The target was the bacterial Nucleotidyltransferase substrate binding protein like protein.

Target sequence: MLQKIHDKLEKLEKALEKLEFMLSKGIDKDRAYIDSSIQRFEFVFELFWKSLKAFLEYVGKPAIFPRQIFEEAYKGNLIDEEKTWLQMMKDRNQISHSYDESLADDIYNNIKTYLPILKGTFSKLKSLETDLVTNK

Starting minibinder sequence: QNAEDVVLTEDDIENFRRFVAAPDDDEDDNPDFQRLRRALKGLSDEEQMAFARKLLLALSGGSAEEQQAGLRRILAQAQAAARRAGRQ

Predicted complex (target, then binder):
């Protein structure tokens, strides 16, 4: 169970680095950087909520629904608030249903505001994983 | 206790459908979820949504032990429903 958490956080770290890199490139005329940033965000979000799910399973709490995962993660102090994570989920689902450029631009701008929160939460989860391993 | 009173949001439905559509093999290591997914794939959309409501209720609040017991009960119900539907 700790190995599952470790493996997910390792993948998540790499995915976050790739997202941050693409966001640093800004906007291009062909929209390739925007589209790549959105695609990398989708992957980061999947890894994040599944990482939170793995932490919850470590303490015996089964979870299927991302909405419940965020509620339980907040109660367990894995994340600092629910609202942003629920908005990320909504954006992730909207990407699947709509492809217009105005929506993509809005989601891209949201992702820029999410990045510091994603990085801060990753650091918190990594610290919690380390505490579990060092037998604190 | 009454799953019929549970309201699924559009995001809940979307995310549950993603869970049911996922392959059984490696995305979710939990054997109970793997068995649940397999049982649910054998059911109609209406039956799947009824089980989604049961799961949301069972996993909302309570201790870890209560949630595990609820999951096991719902899994047994889904497996029984799948056998009646002829799903292997």
């Amino acid at each position: 169970m700790l190995q599952k958490i470790h493996d997910k956080l390792e993948k998540l770290e790499k995915a976050l680095e790739k997202l941050e890199f693409m966001l640093s490139k800004g906007i291009d005329k062909d929209r390739a950087y925007i589209d790549s940033s959105i695609q990398r965000f989708e992957f980061v979000f999947e890894l994040f909520w599944k990482s939170l799910k793995a932490f919850l399973e470590y303490v015996g709490k089964p979870a299927i629904f991302p909405r419940q995962i965020f509620e339980e993660a907040y109660k367990g102090n894995l994340i600092d608030e629910e609202k942003t994570w629920l908005q990320m989920m909504k954006d992730r689902n909207q990407i699947s249903h709509s492809y217009d450029e105005s929506l993509a631009d809005d989601i891209y701008n949201n992702i820029k505001t999410y990045l510091p929160i994603l990085k801060g939460t990753f650091s918190k989860l990594k610290s919690l994983e380390t505490d579990l391993v060092t037998n604190k | 206790q009454n799953a019929e009173d549970v309201v699924l949001t559009e995001d809940d439905i979307e995310n549950f459908r993603r869970f049911v559509a996922a392959p059984d093999d490696d995305e979710d290591d939990n054997p109970d979820f793997q068995r649940l997914r397999r049982a649910l794939k054998g059911l109609s959309d209406e039956e799947q949504m009824a089980f989604a409501r049961k799961l949301l209720l069972a996993l909302s609040g309570g201790s870890a032990e209560e949630q595990q017991a609820g999951l096991r009960r719902i899994l047994a119900q889904a497996q029984a429903a799948a056998r009646r539907a002829g799903r292997q």

All structures and binding effects described here were inferred by computation rather than measured.

## Step 1: Leu36

The first step looked at tryptophan in place of Leu36, in the binder's second helix, and the predicted call was reduced binding. Leucine had only grazed the target's Ile64, and tryptophan found no lasting partner. The binder's Phe33 and Ala64 lost contacts while its Leu59 and Leu71 gained some, suggesting that the bulky ring disturbed the surrounding packing. The starting design remained the reference, the best design so far.

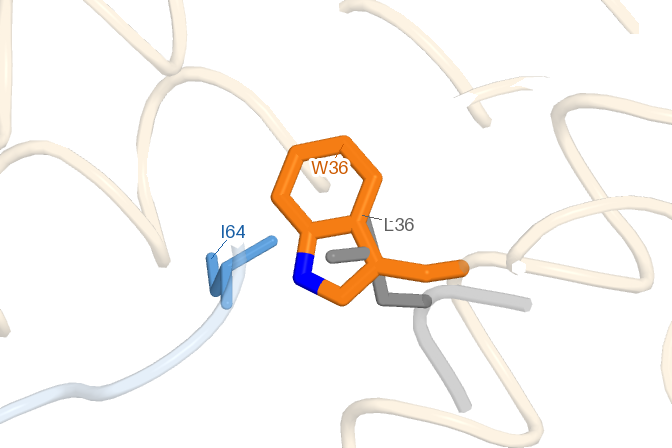
Tryptophan in place of Leu36 near target Ile64, with the old side chain gray, the new one orange and the target residue blue. In every panel, a dashed line is a polar contact in that particular model; a bond that most other predictions lack is treated as absent in the text.

## Step 2: Ser60

The expected effect of glutamate in place of Ser60, in the binder's third helix, was that binding got neither stronger nor weaker. Serine's hydrogen bond to target Gln68 gave way to a faint contact with target Glu71. A new hydrogen bond from binder Gln67 to target Glu72 may have compensated. The mutation was not kept.

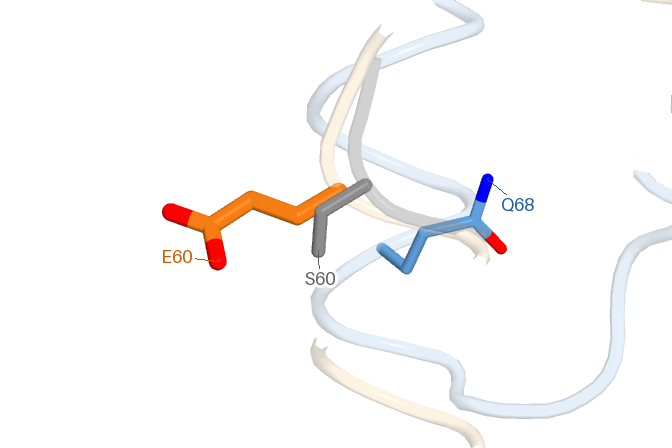
Glutamate in place of Ser60, shown with target Gln68.

## Step 3: Asp29

The mutant with tryptophan in place of Asp29, in a binder loop, looked like a large setback for predicted binding. Aspartate had made only light contact with target Lys4, yet the mutant could not be placed on the target with confidence. So slight a contact did not explain the loss, although an acidic side chain may suit this lysine-rich surface better than a large aromatic one. The reference stood.

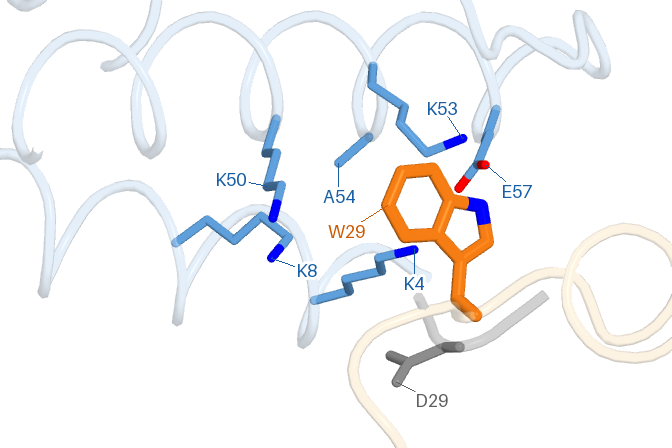
Tryptophan in place of Asp29, laid onto the earlier design's pose, with target Lys4, Lys8, Lys50, Lys53 and Glu57.

## Step 4: Asp12

With isoleucine in place of Asp12, in the binder's first helix, modelled binding deteriorated. A salt bridge to target Arg67 was exchanged for nonpolar contact with target Phe65. The binder's Asp11 took up a bridge to that arginine, but the helix lost contacts with target Asn93 and Ser96. The added packing apparently could not replace the original charge pair, and aspartate stayed.

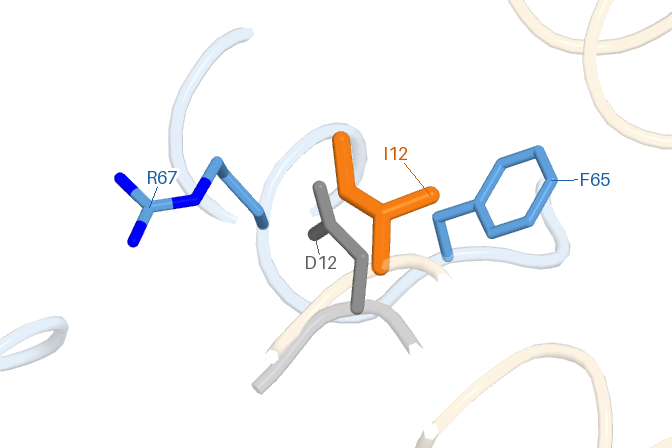
Isoleucine in place of Asp12, beside target Phe65 and Arg67.

## Step 5: Asp11

Asparagine in place of Asp11, also in the first helix, pushed predicted binding essentially nowhere. Aspartate had touched the target's Met89, formed a salt bridge with its Lys90 and hydrogen-bonded to its Asn93; asparagine simply rested against Lys90. New hydrogen bonds from binder Asn15 to target Asn93 and from binder Gln67 to target Glu72 may have made up the difference. The charge seemed dispensable, and the reference was unchanged.

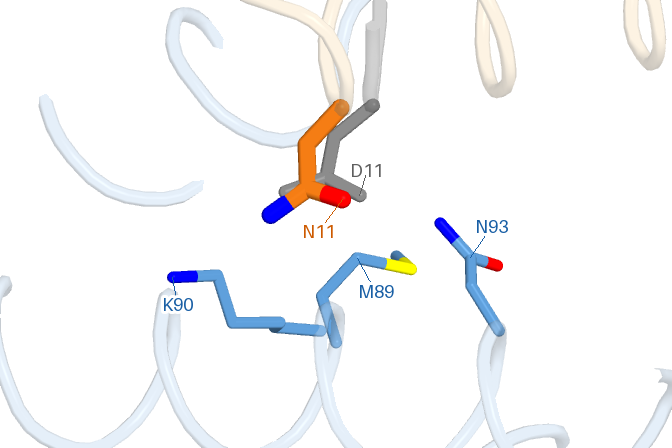
Asparagine in place of Asp11, with target Met89, Lys90 and Asn93.

## Step 6: Leu56

This step looked at lysine in place of Leu56, in the third helix, and the prediction was reduced binding. Lysine preserved the contact with target Phe65 and the backbone hydrogen bond to target Gln68, but no longer nestled against that glutamine. The salt bridge from binder Asp12 to target Arg67 also disappeared. A positive charge was probably unwelcome so near the arginine, and leucine was retained.

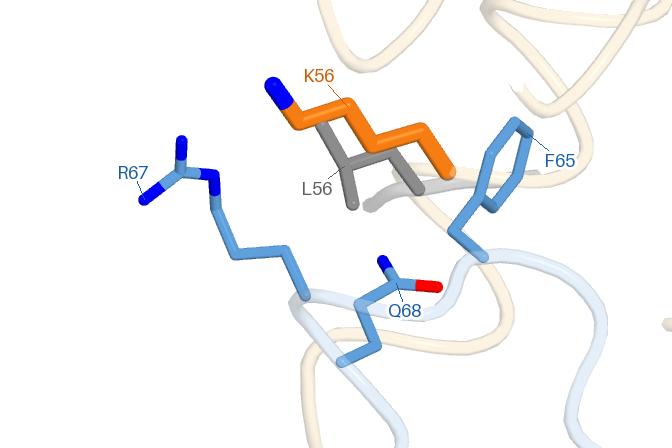
Lysine in place of Leu56, with target Phe65, Arg67 and Gln68.

## Step 7: Leu56 again

With serine in place of Leu56, the predicted effect was weaker binding. Serine still reached target Phe65 but lost both the packing and the backbone hydrogen bond with target Gln68. Together with the lysine result, this suggested that the position preferred a sizeable nonpolar side chain to cover the aromatic ring. The reference again kept its leucine.

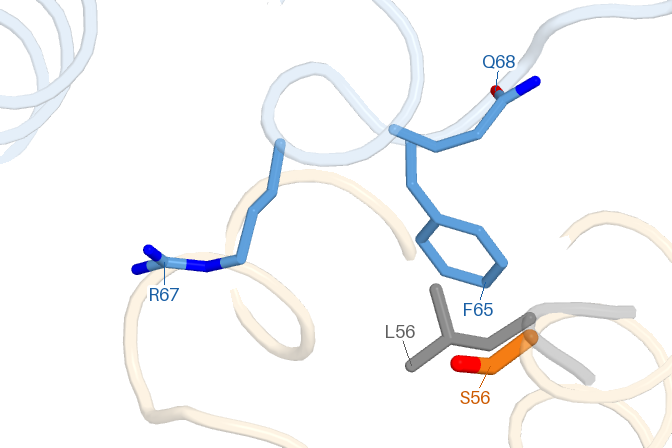
Serine in place of Leu56, with target Phe65, Arg67 and Gln68.

## Step 8: Arg18

The mutant with isoleucine in place of Arg18, in the first helix, looked like a move backward in predicted binding. Arginine had lain against target Arg92, despite their like charges, and hydrogen-bonded to target Ser96. Isoleucine held no stable contact, and binder Glu14 slipped off target Asn93, although new contacts appeared elsewhere. Arginine's reach and polar tip seemingly outweighed any repulsion, and it stayed.

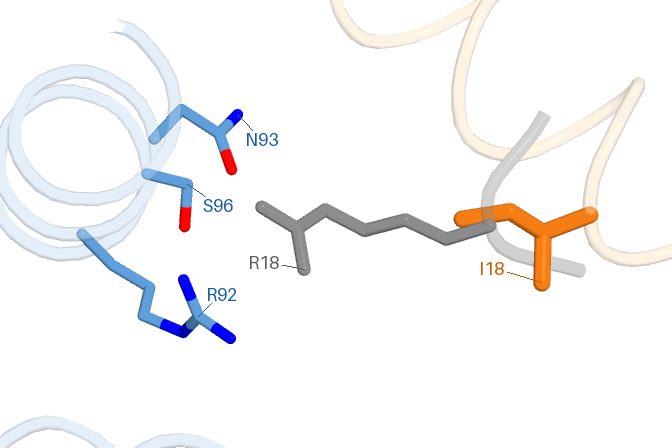
Isoleucine in place of Arg18, near target Arg92, Asn93 and Ser96.

## Step 9: Asn30

With threonine in place of Asn30, in the loop before the second helix, computed binding improved. Asparagine had merely brushed target Glu57, whereas threonine settled against it, and binder Gln67 gained a hydrogen bond to target Glu72. Threonine's branched side chain restricts the backbone and may also have steadied the loop. This variant became the reference.

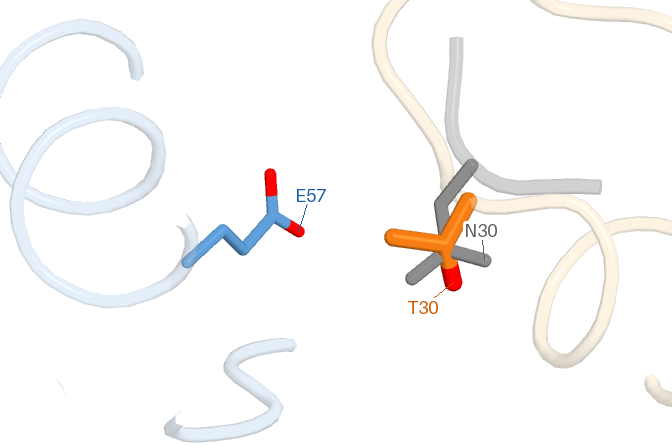
Threonine in place of Asn30, beside target Glu57.

## Step 10: Glu14

Isoleucine in place of Glu14, in the first helix, pushed predicted binding upward. Both side chains lay against target Asn93 and His97, though only glutamate hydrogen-bonded to the histidine. Binder Asp28 gained a backbone hydrogen bond to target Lys53, while binder Asp11 lost its bridge to target Lys90 and binder Thr30 left target Glu57. Isoleucine may have covered the same surface without the cost of stripping water from a charge. It joined Thr30 in the new reference.

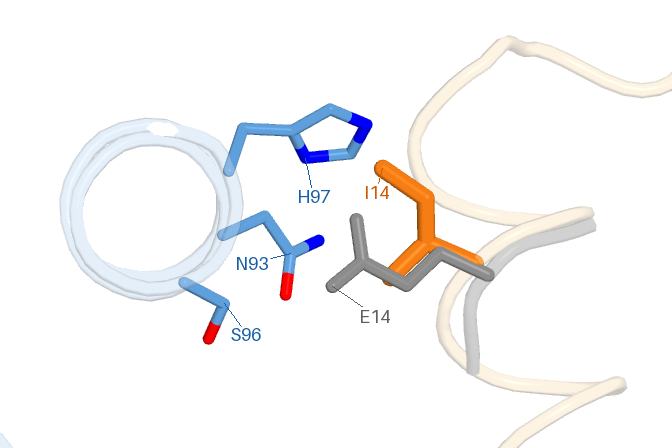
Isoleucine in place of Glu14, with target Asn93, Ser96 and His97.

## Step 11: Leu55

This step looked at phenylalanine in place of Leu55, in the third helix, and the predicted call was sharply reduced binding. Leucine had contacted target Phe65; phenylalanine reached target Ile64 as well, and binder Asp11 regained its bridge to target Lys90. These gains did not explain the result. The rigid ring may have crowded a space better fitted to leucine, and the mutation was dropped.

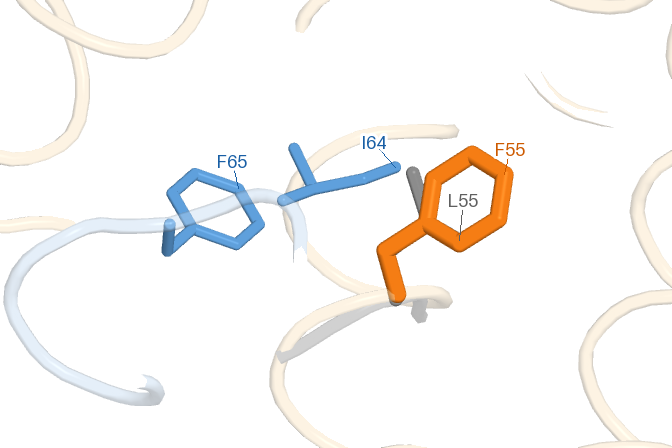
Phenylalanine in place of Leu55, beside target Ile64 and Phe65.

## Step 12: Asp12 again

Glutamine in place of Asp12 was predicted to give much weaker binding. The salt bridge to target Arg67 dwindled to glancing contacts with that residue and target Phe65, and binder Ile14 came away from target Asn93. Since both a nonpolar and a neutral polar replacement had fared worse, the negative charge appeared to be what mattered. The reference kept Asp12.

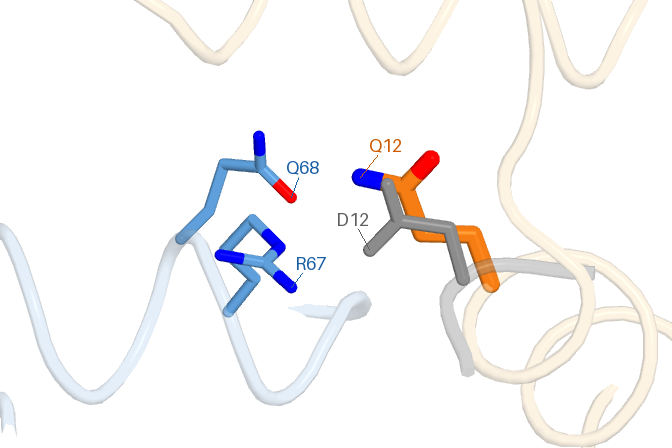
Glutamine in place of Asp12, with target Arg67 and Gln68.

## Step 13: Phe33

The mutant with lysine in place of Phe33, in the second helix, looked like a loss for modelled binding. The ring had covered the target's Pro62, Ala63 and Ile64. Lysine still met Ile64, hydrogen-bonded to the Ala63 backbone and formed a salt bridge with target Glu57, but brought its charge close to target Lys53. Binder Asp28 also lost its backbone hydrogen bonds to target Lys4 and Lys53. Those costs probably exceeded the polar gains, and phenylalanine stayed.

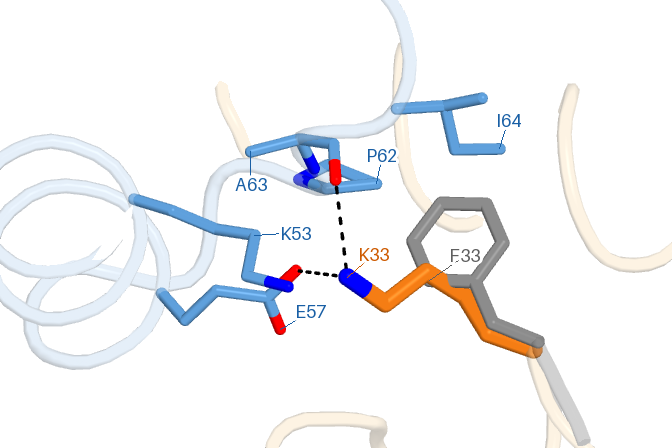
Lysine in place of Phe33, with target Lys53, Glu57, Pro62, Ala63 and Ile64.

## Step 14: Asn15

With glutamine in place of Asn15, in the first helix, predicted binding deteriorated. The longer amide stayed against target Pro66 and reached target Trp49, but gave up the hydrogen bond to target Asn93. In the binder's loop, Thr30 returned to target Glu57 while Asp28 lost its backbone bond to target Lys53. Asparagine's shorter length probably positioned the amide better, and the reference held.

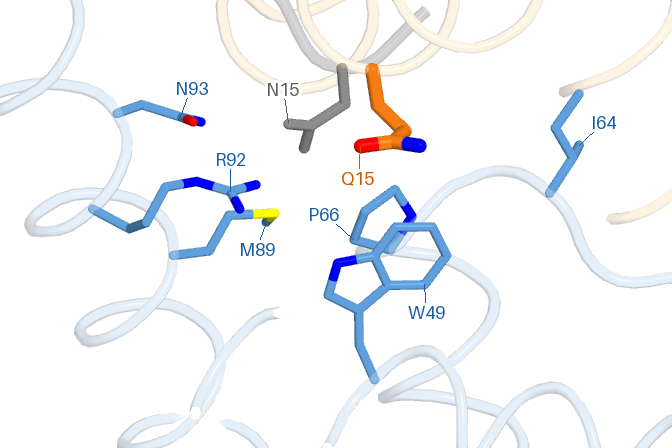
Glutamine in place of Asn15, among target residues including Trp49, Pro66 and Asn93.

## Step 15: Asp28

Alanine in place of Asp28, in the binder's loop, pushed predicted binding steeply downward. Aspartate had engaged a cluster of target lysines, with salt bridges to Lys8 and Lys50 and backbone hydrogen bonds to Lys4 and Lys53. The mutant was modelled in a different pose, with alanine against target Arg67 and Lys90. The acidic side chain therefore seemed to help orient the whole binder, and it was retained.

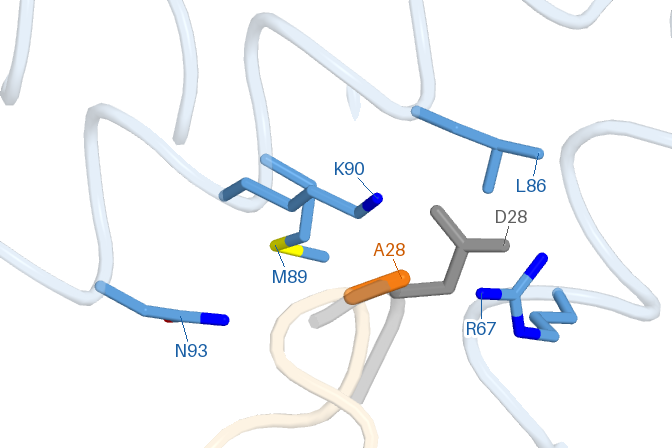
Alanine in place of Asp28, with the old binder laid onto the new pose near target Arg67, Leu86, Met89, Lys90 and Asn93.

## Step 16: Asp11 again

This step looked at leucine in place of Asp11, and the computed call was reduced binding. Leucine kept the contact with target Met89 and added target Pro66, but could not hydrogen-bond to target Asn93. Among other shifts, binder Asp28 lost its backbone bond to target Lys53. Because asparagine had been tolerated in an earlier reference, even without the Asn93 bond, a small polar side chain seemed preferable here. Aspartate stayed.

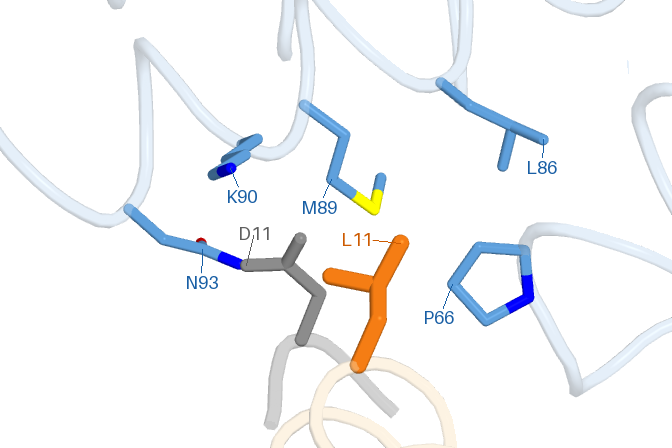
Leucine in place of Asp11, with target Pro66, Leu86, Met89, Lys90 and Asn93.

## Step 17: Ala52

For leucine in place of Ala52, in the third helix, the predicted effect was stronger binding. Alanine had scarcely reached target Phe65, whereas leucine sat against it, and the binder's Phe19 and Leu59 closed in on the same ring. Binder Asp11 also recovered its bridge to target Lys90. Fuller burial of the ring plausibly outweighed the contacts lost by binder Phe33 and Ala64. Leu52 was carried into the reference alongside Ile14 and Thr30.

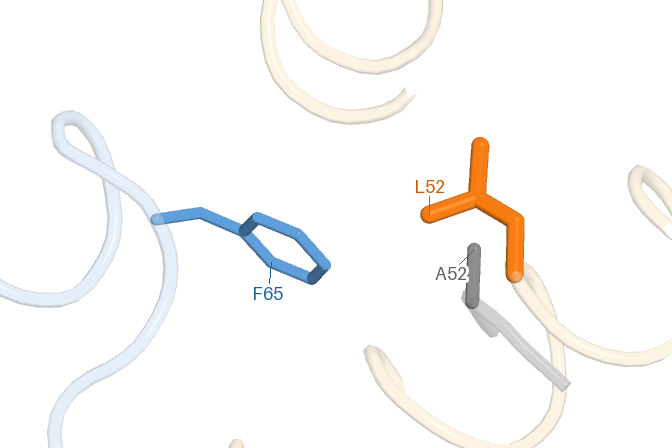
Leucine in place of Ala52, beside target Phe65.

## Step 18: Ala64

The mutant with glutamine in place of Ala64, in the fourth helix, looked like a wash for predicted binding. Glutamine kept alanine's contact with target Lys61 and also leaned on target Gly60, hydrogen-bonding to its backbone. Immobilizing a flexible side chain may have cost about as much as the new bond supplied. The reference did not change.

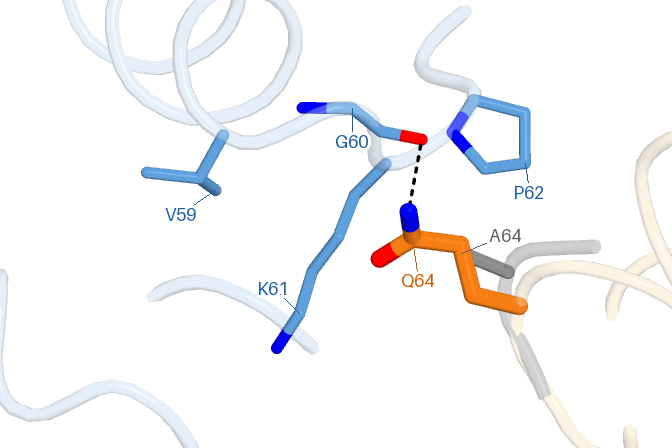
Glutamine in place of Ala64, with target Val59, Gly60, Lys61 and Pro62.

## Step 19: Leu71

With proline in place of Leu71, in the fourth helix, modelled binding deteriorated greatly. Leucine had rested on target Pro62; proline made no persistent contact, and the binder's Leu59 and Gln67 lost their hold on that residue too. Proline lacks the backbone amide hydrogen that a helix relies on, so it probably distorted this part of the binder. The mutation was discarded.

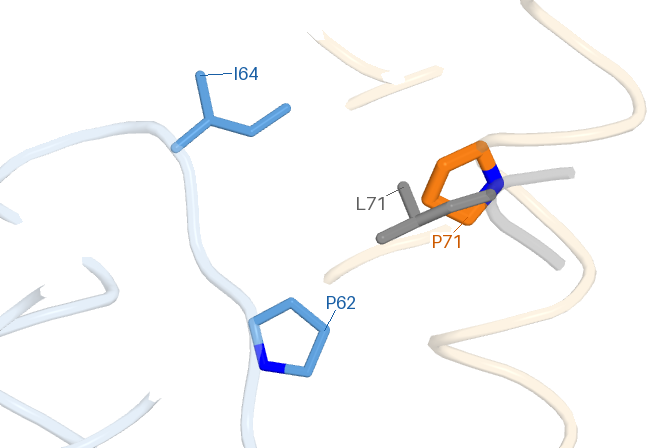
Proline in place of Leu71, near target Pro62 and Ile64.

## What the predictions favored

The best design combined isoleucine in place of Glu14, threonine in place of Asn30 and leucine in place of Ala52. It was predicted to bind far better than the starting design, and its interface was modelled with confidence.

Final sequence: QNAEDVVLTEDDIINFRRFVAAPDDDEDDTPDFQRLRRALKGLSDEEQMAFLRKLLLALSGGSAEEQQAGLRRILAQAQAAARRAGRQ

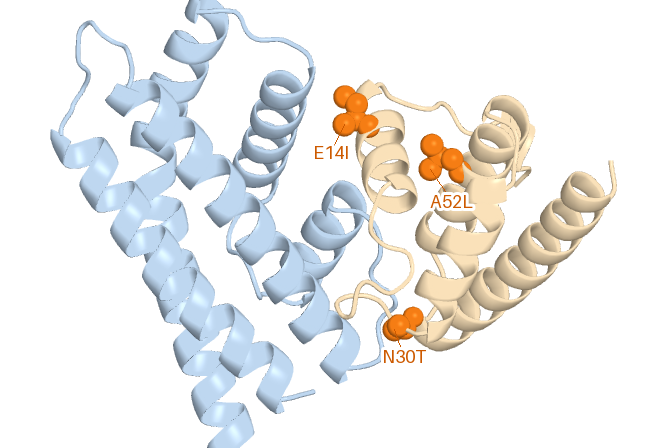
The whole final complex, with the target pale blue, the binder pale orange and the side chains that differ from the start as orange spheres.

The predictions favored a nonpolar cover for the target loop running from Pro62 to Phe65. The binder's Phe16, Phe19, Leu52, Leu55, Leu56 and Leu59 surrounded target Phe65, while binder Phe33 met target Ile64 and binder Leu71 met target Pro62. Fit seemed to matter as much as hydrophobicity, since leucine outperformed both the smaller alanine at position 52 and the larger phenylalanine at position 55.

Around that patch, they favored aspartate at binder position 12, facing target Arg67, and at positions 28 and 29, facing the target's lysines, followed by threonine at 30. The first helix did best with a small polar residue at 11, isoleucine at 14 and asparagine at 15 beside target Asn93, and a long arginine at 18 reaching target Ser96.

The changes to avoid, by these predictions, were removing the acids at binder positions 12, 28 or 29, putting charged or polar residues at 33 or 56, adding aromatic bulk at 36 or 55, and placing proline at 71 in the fourth helix. Extra contacts alone were a poor guide to predicted binding, especially when an existing salt bridge or hydrogen bond was given up for them.